The target was a bacterial serine acetyltransferase: MSLKECFTLDIYSRTKNFPGFGFILKNLIFDPGYRVVVYYRLSIFFKRLQFLKLFFYLISKLIIIRLCRVPGVELRTQFDIGEDLKVYHPHDIVIGAGARVGKNVTIFNGVTLGARILKELDETQENLTRYPVVGDGVTIFSGAKIIGPVTVGNNSIVGANSVVNKSFPERSVIAGAPARLITIRKGGSQ

The starting binder was a nanobody of 124 residues: QVQLQESGGGLVQAGGSLKLSCTASGLTISDNILGWFRQIARKKREFVASIYPYVDYTNYLDSVKGRFIISRDDAKNTLYLQMNSLKPEDTAVYYCAALVTIEDDGPPTDKLYWGQGTQVTVSS

This is the structural model for those sequences.
């Protein structure tokens, strides 16, 4: 990921043309969701620089702590989040350490992707995640909690304040606490 | 009752290939996280590979990445592990596993089901 990509990876769905400097600056100033995602991308960029590694590691930590977590967005995942991440109302968001997030995902305020508290399991499963996997093109509305070793299939919609504690296939409309399948959407491009 | 049955193990020379199969009954594999583990003699079971439902995510132990390929056939309710470029260090009993979320009337819990294992032996 280049320095330029820190600003462009998450902006493509907002424009029909290649984004110019002015369009990027406008979104940095006026779109706090885009701004927080750019800070997240910059923290990764600096963390991965090989030259002056300690210095850039500290810069990365400063960005994450001051510019993301203090405003209330915790992007803790050890895995790369897919491109074109959209965040609306960037507060009270937690993406846990083992969570995986695809591309073109939209996340609103109050969303948690977290582990489930489980009975102690055999140590041999340490590489199996206890965190959710969110597929490409998923939209997660305000306050939804996606908890445990569950998968939300591509192009699904998770309704506000839902508690998702089981897996759902692609194009699912999911709502409730506990979440239930409301309907399966037809393929959107056809 | 959930049952997992492995097959396809055996003896192979270093550099060779094997394809392991795991057929499930009492469980629909398309809804669950599935994986392969292996146990080298007198050691703990170690994770080898996993495959996720409804998304195109797979995960591999670093030492097998690029050599092993996990896949599934939902119509046959069968999980596969294609093992290429085998090394003597890959000699182990290989187990398939399914992580199932159980929703009784209480809070959901997760249970890991195991097969009986199949021996893979890679000779020098």
């Amino acid at each position: 990921m280049s320095l330029k990509e820190c600003f462009t990876l998450d902006i493509y769905s907002r424009t029909k043309n290649f984004p110019g400097f002015g369009f990027i600056l406008k979104n940095l100033i006026f779109d706090p969701g885009y701004r927080v995602v750019v800070y997240y991308r910059l923290s990764i960029f600096f963390k991965r620089l090989q030259f002056l590694k300690l210095f850039f590691y500290l810069i990365s930590k400063l960005i994450i702590i001051r510019l993301c977590r203090v405003p209330g967005v915790e992007l803790r995942t050890q895995f790369d989040i897919g491109e074109d991440l959209k965040v609306y109302h960037p507060h009270d968001i937690v993406i846990g350490a083992g969570a995986r997030v695809g591309k073109n995902v939209t996340i609103f305020n109050g969303v948690t992707l977290g582990a489930r508290i489980l009975k102690e399991l055999d140590e041999t499963q340490e590489n199996l995640t206890r965190y959710p996997v969110v597929g490409d093109g998923v939209t997660i509305f305000s306050g939804a909690k996606i908890i445990g070793p569950v998968t939300v299939g591509n192009n699904s919609i998770v309704g506000a304040n839902s508690v998702v504690n089981k897996s759902f296939p692609e194009r699912s409309v999911i709502a409730g606490a506990p979440a239930r399948l409301i309907t399966i959407r037809k393929g959107g491009s056809q | 009752q959930v049952q997992l049955q492995e097959s396809g193990g055996g003896l192979v020379q270093a550099g060779g290939s094997l394809k392991l199969s795991c057929t499930a009954s009492g469980l629909t594999i398309s809804d669950n996280i599935l994986g392969w583990f292996r146990q080298i003699a007198r050691k703990k079971r170690e994770f080898v590979a996993s495959i996720y439902p409804y998304v195109d995510y797979t995960n591999y132990l670093d030492s097998v990445k690029g050599r092993f390929i996990i896949s599934r056939d939902d119509a046959k309710n069968t999980l596969y592990l294609q093992m290429n470029s085998l090394k003597p260090e890959d000699t182990a009993v290989y187990y398939c596993a399914a992580l199932v979320t159980i929703e009784d009337d209480g809070p959901p819990t997760d249970k890991l089901y195991w097969g009986q294992g199949t021996q893979v032996t890679v000779s020098s």

The site consisted mostly of target loops. The binder's CDR2 lay along a stretch including Arg100, Val133, Thr151 and Ser167 to Pro169, its CDR3 reached Arg116, Leu118 and Pro149, and its framework met the region around Gln125 and Leu128. Numbering runs sequentially along each chain and follows no antibody scheme. Every structure and every effect described here came from computed models, and none was measured.

## Mutant 1: positions 54 and 110

In the presence of Tyr54→Thr/Asp110→Ser, predicted binding appeared greatly diminished. In the starting design, CDR2's Tyr54 had rested against the target's Ser167, Phe168 and Pro169, while CDR3's Asp110 formed a salt bridge with the target's Arg116. The mutant could not be placed reliably on the target at all. Having lost both a ring and a charge, it left the blame undivided.

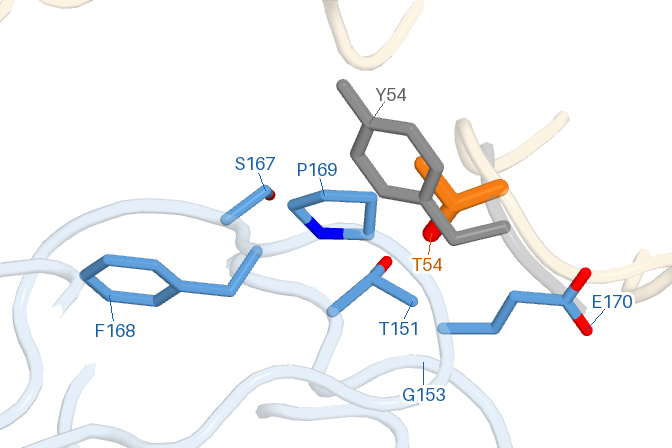
Tyr54→Thr near the target's Thr151, Ser167, Phe168 and Pro169, with the old side chain gray, the new one orange and target residues blue. In every panel, a dashed line is a polar contact in that particular model; a bond that most other predictions lack is treated as absent in the text.

## Mutant 2: positions 103 and 106

For the Glu103→Pro/Gly106→Ser variant, modelled binding was about the same. Both positions lie in CDR3. Glu103 had only grazed the target's Asn165 and Lys166, proline grazed Asn165, and neither residue at 106 made lasting contact. There was probably little here to lose.

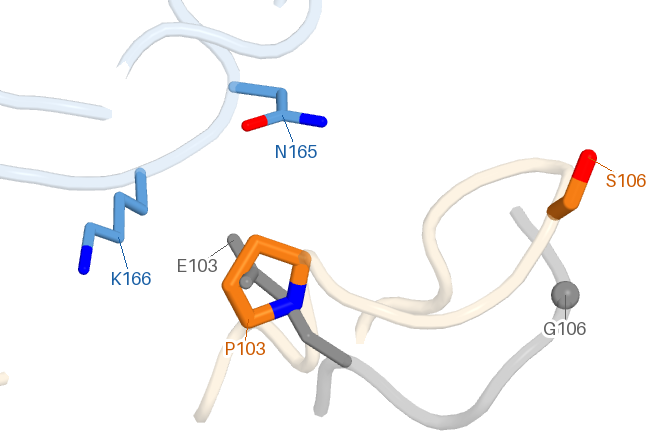
Glu103→Pro/Gly106→Ser beside the target's Asn165 and Lys166.

## Mutant 3: positions 50 and 57

Edited by Ser50→Ile/Tyr57→Ile, the binder was predicted to bind about as strongly as before. In CDR2, Ile50 leaned on the target's Thr129, where serine had merely brushed Leu128. Ile57 still met the target's Arg100 but gave up tyrosine's contact with Val133 and its hydrogen bond to the Gly102 backbone. Gains and losses may have cancelled, and the starting design remained the running best.

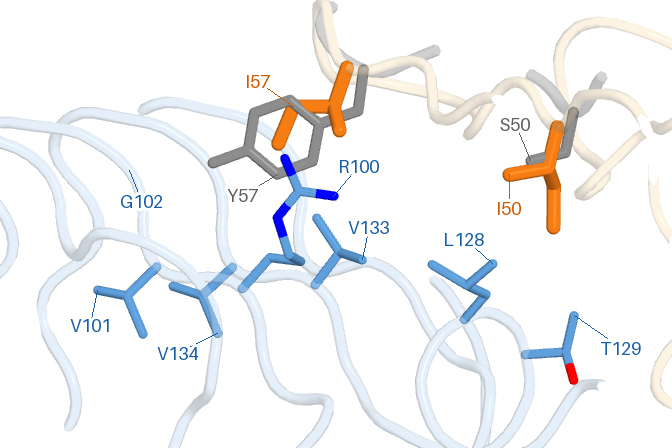
Ser50→Ile/Tyr57→Ile among the target's Arg100, Gly102, Leu128, Thr129 and Val133.

## Mutant 4: positions 103 and 110

Introduced into the binder, Glu103→Gln/Asp110→Asn gave a predicted affinity that was essentially conserved. Both acids became neutral amides. Gln103 stayed peripheral, and Asn110 kept only a faint contact with the target's Arg116. Meanwhile the binder's Tyr52 gained a hydrogen bond to the backbone of the target's Tyr131. The salt bridge thus seemed dispensable, or at least replaceable.

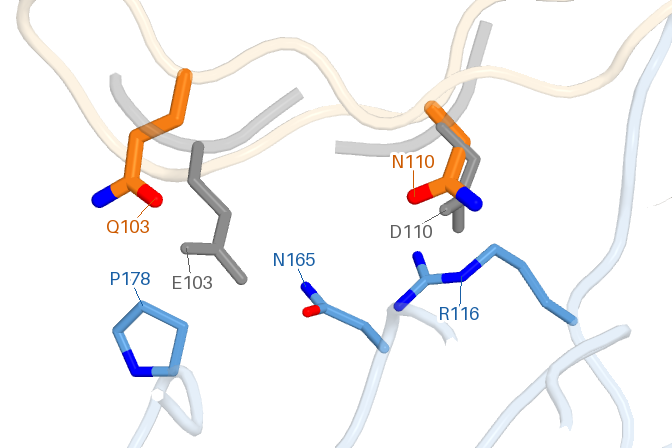
Glu103→Gln/Asp110→Asn near the target's Arg116, Asn165 and Pro178, with the old binder laid onto the new pose.

## Mutant 5: positions 50 and 57

The Ser50→Asn/Tyr57→Ser mutation boosted predicted affinity. Asn50 hydrogen-bonded to the backbone of the target's Leu128, which serine had hardly reached, and Ser57 retained only the contact with the target's Val133. The binder's Tyr52 bonded to the target's Tyr131 backbone, and framework residues Phe37 and Phe47 picked up the target's Leu121 and Thr129. Small polar side chains may have let CDR2 settle more closely, although neither swap could be credited alone. This became the running best.

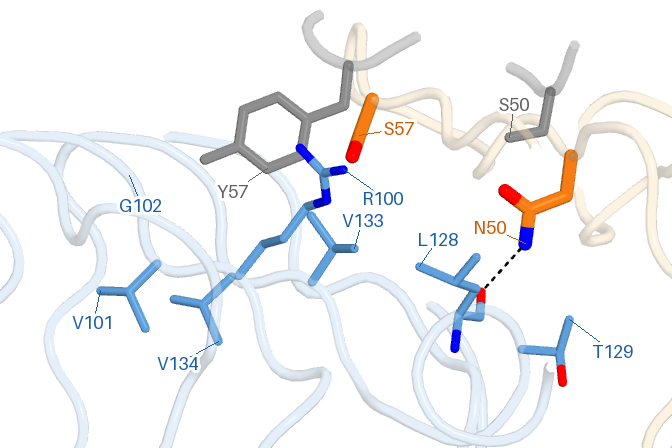
Ser50→Asn/Tyr57→Ser with the target's Arg100, Gly102, Leu128, Thr129 and Val133.

## Mutant 6: positions 31 and 108

Asp31→Glu/Pro108→Ala appeared beneficial to binding in the model. The local contacts did not explain why: either acid at CDR1 position 31 just skimmed the target's Ser167, and Ala108 in CDR3 touched the target's Asn165 less than proline had. Elsewhere, the binder's Asn59 gained a hydrogen bond to the target's Leu128 backbone, so the effect may have been indirect. Both swaps were carried forward.

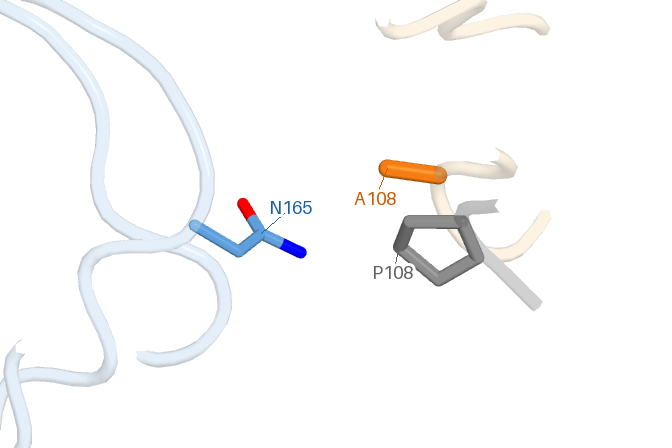
Pro108→Ala beside the target's Asn165.

## Mutant 7: positions 31 and 52

With Glu31→Tyr/Tyr52→Leu present, computed binding fell sharply. Tyr31 found no steady partner. Tyr52, in CDR2, had spanned the target's Val133, Pro149 and Val150 while hydrogen-bonding to the Tyr131 backbone, and leucine kept only Val133. Losing the ring's reach and its hydroxyl was the likelier cause, though the swaps were not separated.

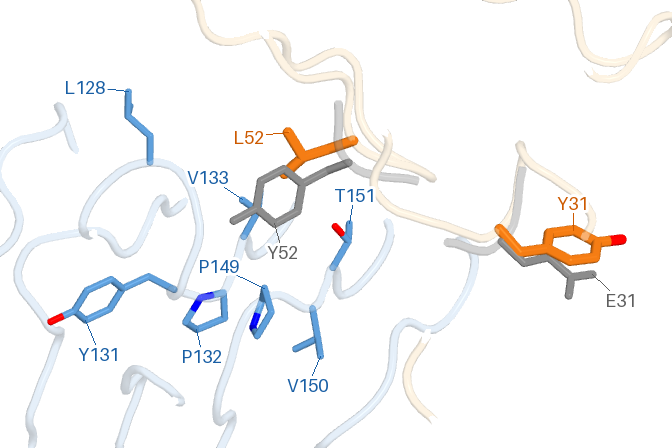
Glu31→Tyr/Tyr52→Leu, with the target's Tyr131, Val133, Pro149 and Val150.

## Mutant 8: position 57

The Ser57→Leu variant was predicted to bind worse than the running best. Leucine kept the contact with the target's Val133 and added Arg100, yet the binder's Asn50 and Tyr52 both lost their hydrogen bonds to the target backbone. Extra bulk here apparently unsettled the neighbours, so a local gain came at a wider cost.

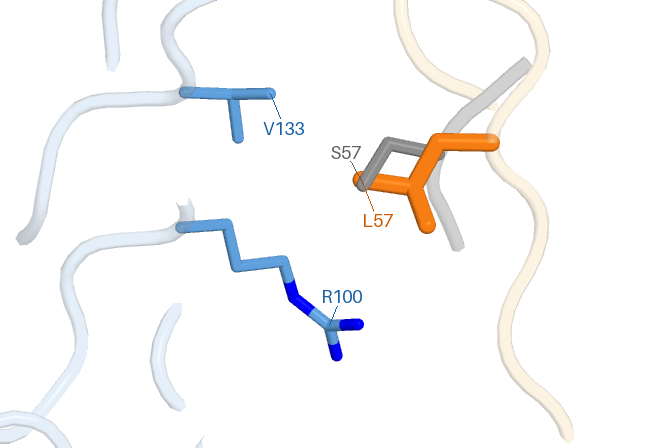
Ser57→Leu next to the target's Arg100 and Val133.

## Mutant 9: positions 50 and 108

With the swaps Asn50→Ser/Ala108→Pro, the binder was expected to hold the target about as strongly. Both restored starting residues. The binder's Ser50 and Asn59 now hydrogen-bonded to the target's Thr129 in place of the Leu128 backbone, and Pro108 made only slight contact with the target's Asn165. One polar network seemed able to stand in for another. The running best kept Asn50 and Ala108.

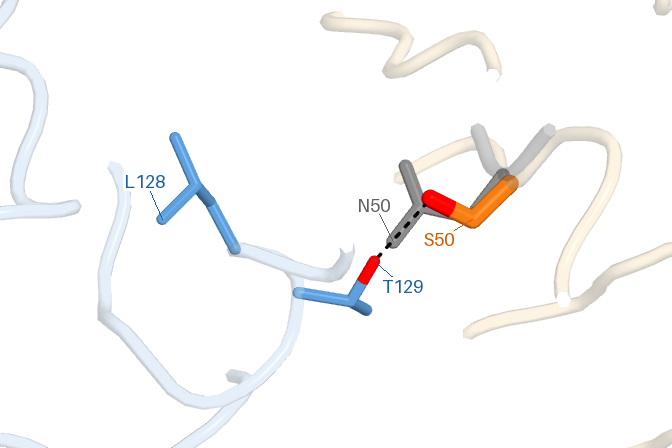
Asn50→Ser beside the target's Leu128 and Thr129.

## Mutant 10: positions 50 and 57

Introducing Asn50→Ser/Ser57→Arg compromised the computed affinity. This time Ser50 had no stable partner, and Arg57 brought a positive charge close to the target's Arg100. The binder's Tyr52 also lost its hold on the target's Tyr131 and Pro149. Since Ser50 had been tolerated in the previous mutant, the arginine's charge and bulk were the more plausible culprits.

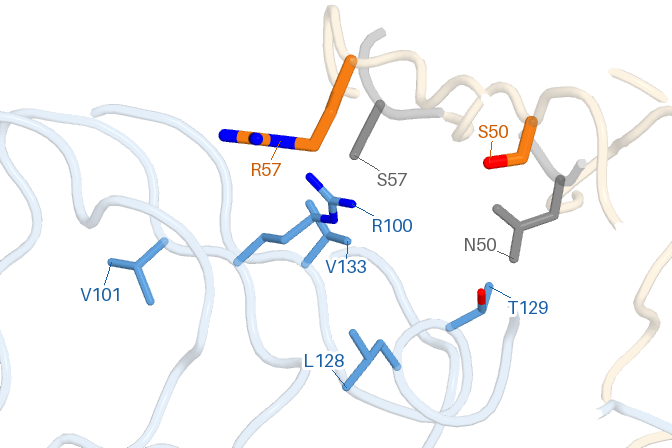
Asn50→Ser/Ser57→Arg among the target's Arg100, Leu128, Thr129 and Val133.

## Mutant 11: position 110

The Asp110→Pro mutation raised predicted affinity. Proline gave up the salt bridge with the target's Arg116 and the contact with Leu118, and simply sat against Arg116. An exposed salt bridge often earns little, because both charges must shed water to form it, and proline may also have stiffened CDR3 in a useful shape. This mutant became the running best.

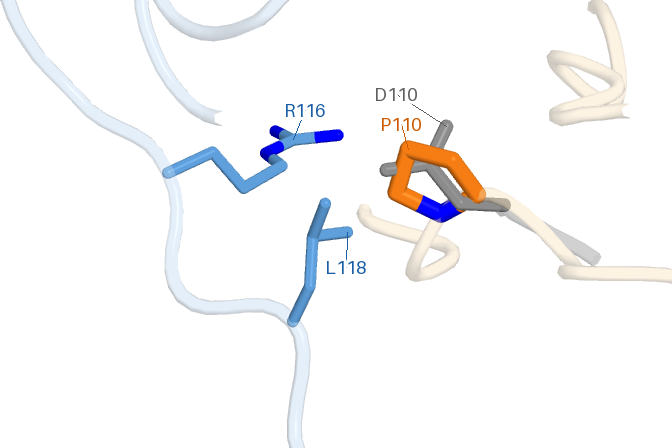
Asp110→Pro near the target's Arg116 and Leu118.

## Mutant 12: positions 52 and 103

Tyr52→Arg/Glu103→Tyr appeared detrimental to modelled binding. Arg52 hydrogen-bonded to the target backbone at Leu128, Thr129, Tyr131 and Val150, but lost the ring's snug fit against Pro149 and Val150. Tyr103 still touched the target's Lys166, without the salt bridge that glutamate had by then formed. The binder's Pro53 and Tyr54 also loosened their hold on the target's Thr151. The added hydrogen bonds evidently did not cover these losses.

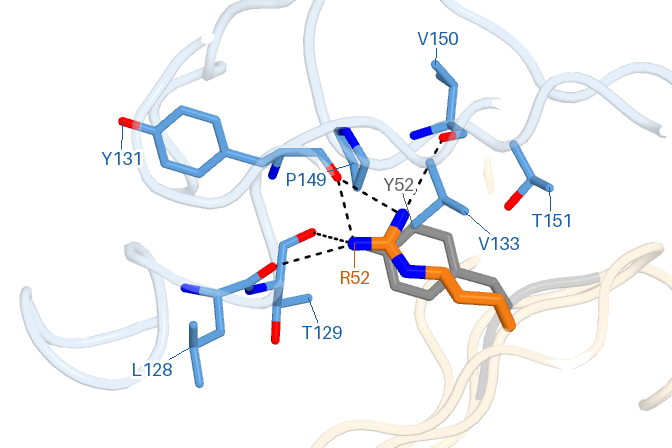
Tyr52→Arg among the target's Leu128, Thr129, Tyr131, Val133, Pro149 and Val150.

## Mutant 13: positions 57 and 110

In the presence of Ser57→Arg/Pro110→Asp, predicted binding was much diminished. Asp110 recovered its salt bridge with the target's Arg116, but Arg57 again crowded the like-charged Arg100 of the target. The binder's Tyr52 slipped away from the target's Tyr131, Pro149 and Val150. Both swaps probably contributed, since one undid an earlier gain and the other repeated a suspected clash.

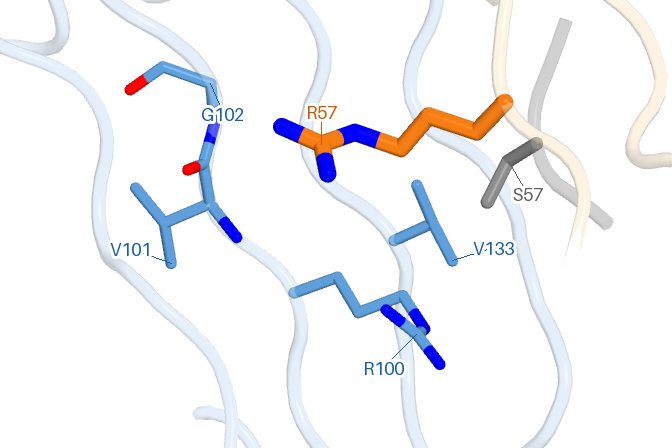
Ser57→Arg near the target's Arg100 and Val133.

## Mutant 14: positions 59 and 110

For the Asn59→Phe/Pro110→Tyr variant, the modelled interface bound worse. In CDR2, Phe59 lay against the target's Phe79, Arg100 and Leu128, but could not make asparagine's hydrogen bonds to Arg100 and the Leu128 backbone. Tyr110 spread over the target's Arg116, Leu118 and Pro149 and bonded to the Asn165 backbone, while the binder's Trp114 lost the target's Leu121. Broader contact did not pay, and which ring was responsible remained unclear.

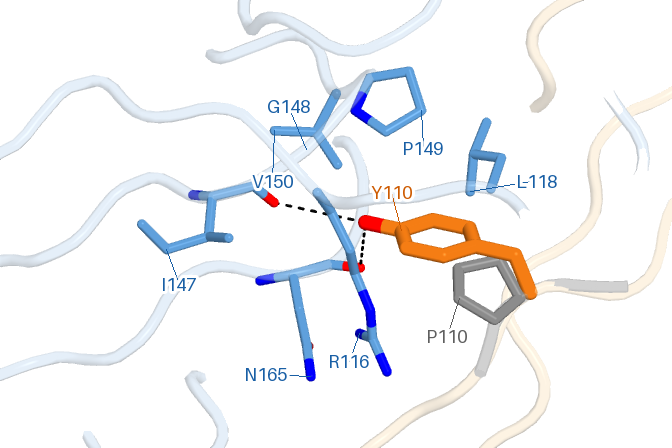
Pro110→Tyr with the target's Arg116, Leu118, Pro149 and Asn165.

## Mutant 15: position 54

Edited by Tyr54→Met, the binder was predicted to bind far less strongly. Methionine still reached the target's Ser167, Phe168 and Pro169 but missed Thr151, and the binder's Phe47 and Asn50 let go of the target's Leu128. A flexible chain seemed a poor substitute for a flat, rigid ring on this patch. That also suggested that losing Tyr54 had mattered in the first mutant.

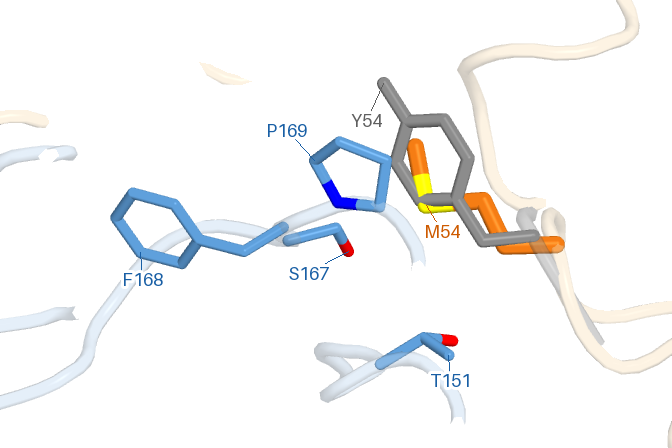
Tyr54→Met against the target's Thr151, Ser167, Phe168 and Pro169.

## Mutant 16: positions 52 and 108

Once introduced, Tyr52→Leu/Ala108→Ile left the predicted affinity severely compromised. Ile108 met the target's Asn165 and Pro178 and made a backbone hydrogen bond to Arg116, which alanine had scarcely touched. Leu52, however, again kept only the target's Val133. Two steep declines now shared this leucine, strengthening the inference that position 52 needed its tyrosine.

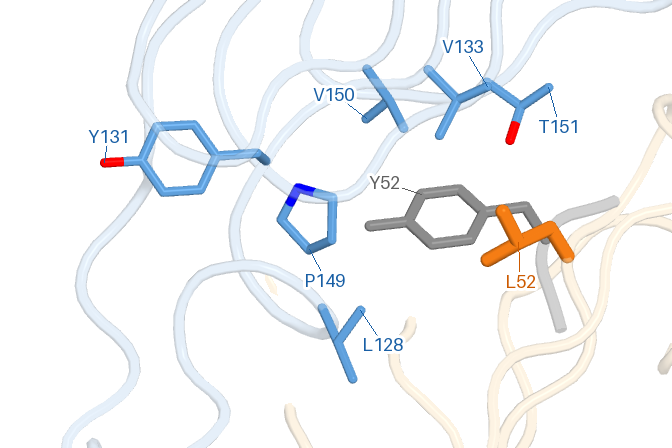
Tyr52→Leu among the target's Tyr131, Val133, Pro149 and Val150.

## Mutant 17: positions 58 and 110

The Thr58→Asn/Pro110→Gln mutation spared predicted affinity. At CDR2 position 58, both residues only brushed the target's Arg100. Gln110 exchanged proline's contact with the target's Arg116 for a hydrogen bond to the Pro149 backbone. Proline was therefore apparently not the only workable neutral residue here, though the running best retained it.

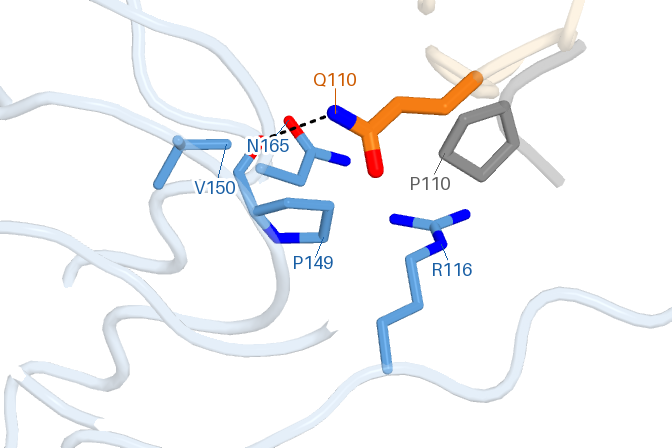
Pro110→Gln near the target's Arg116 and Pro149.

## Mutant 18: position 53

Pro53→Leu appeared highly detrimental to binding in the model. Leucine preserved the backbone hydrogen bond to the target's Thr151 but lost proline's close side-chain contact with it. Farther off, the binder's Phe47 lost the target's Gln125 and Leu128, and Asn50 lost its bond to the Leu128 backbone. Proline probably shaped the CDR2 turn that positioned the tyrosines on either side.

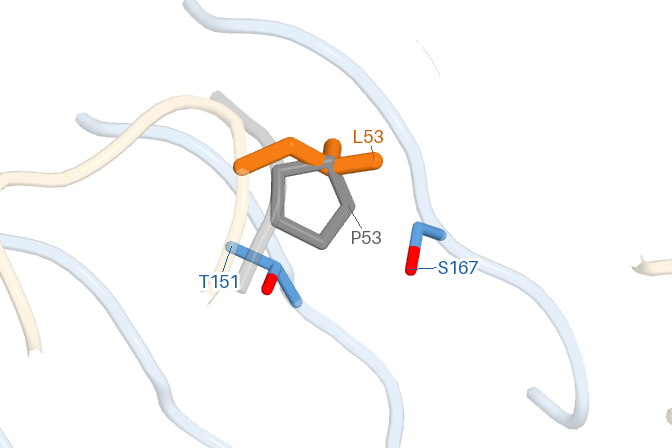
Pro53→Leu beside the target's Thr151 and Ser167.

The best design overall was mutant 11, carrying Asp31→Glu/Ser50→Asn/Tyr57→Ser/Pro108→Ala/Asp110→Pro. It was predicted to bind far better than the starting nanobody, with a confidently modelled interface.

Its sequence was: QVQLQESGGGLVQAGGSLKLSCTASGLTISENILGWFRQIARKKREFVANIYPYVDSTNYLDSVKGRFIISRDDAKNTLYLQMNSLKPEDTAVYYCAALVTIEDDGPATPKLYWGQGTQVTVSS

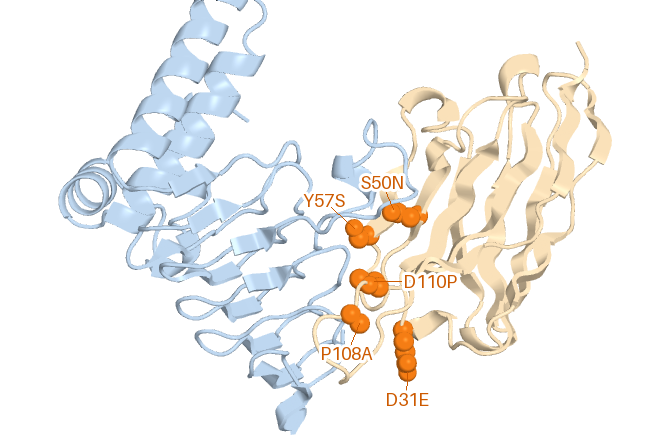
The whole final complex, with the target pale blue, the binder pale orange and the side chains that differ from the start as orange spheres.

So what did this target want? Above all, the predictions favored an intact Tyr52, Pro53 and Tyr54 in the binder's CDR2. The first ring covered the target's Val133, Pro149 and Val150 and bonded to the Tyr131 backbone, the proline sat on Thr151, and the second ring lay across Ser167 to Pro169. Every mutant that altered one of these residues was predicted to bind more weakly.

Around that core, the models favored a small serine at binder position 57, and polar residues at 50 and 59 able to hydrogen-bond with the target's Leu128 or Thr129. The binder's framework aromatics Phe37, Phe47 and Trp114 supplied supporting contact from the target's Leu121 to Thr129. In CDR3, proline was preferred to aspartate opposite the target's Arg116, and glutamine looked workable too.

The predictions argued against replacing either core tyrosine with an aliphatic side chain, and against adding bulk at position 57, especially a positive charge next to the target's Arg100. New contacts were of little value when they came at the expense of the CDR2 core's fit.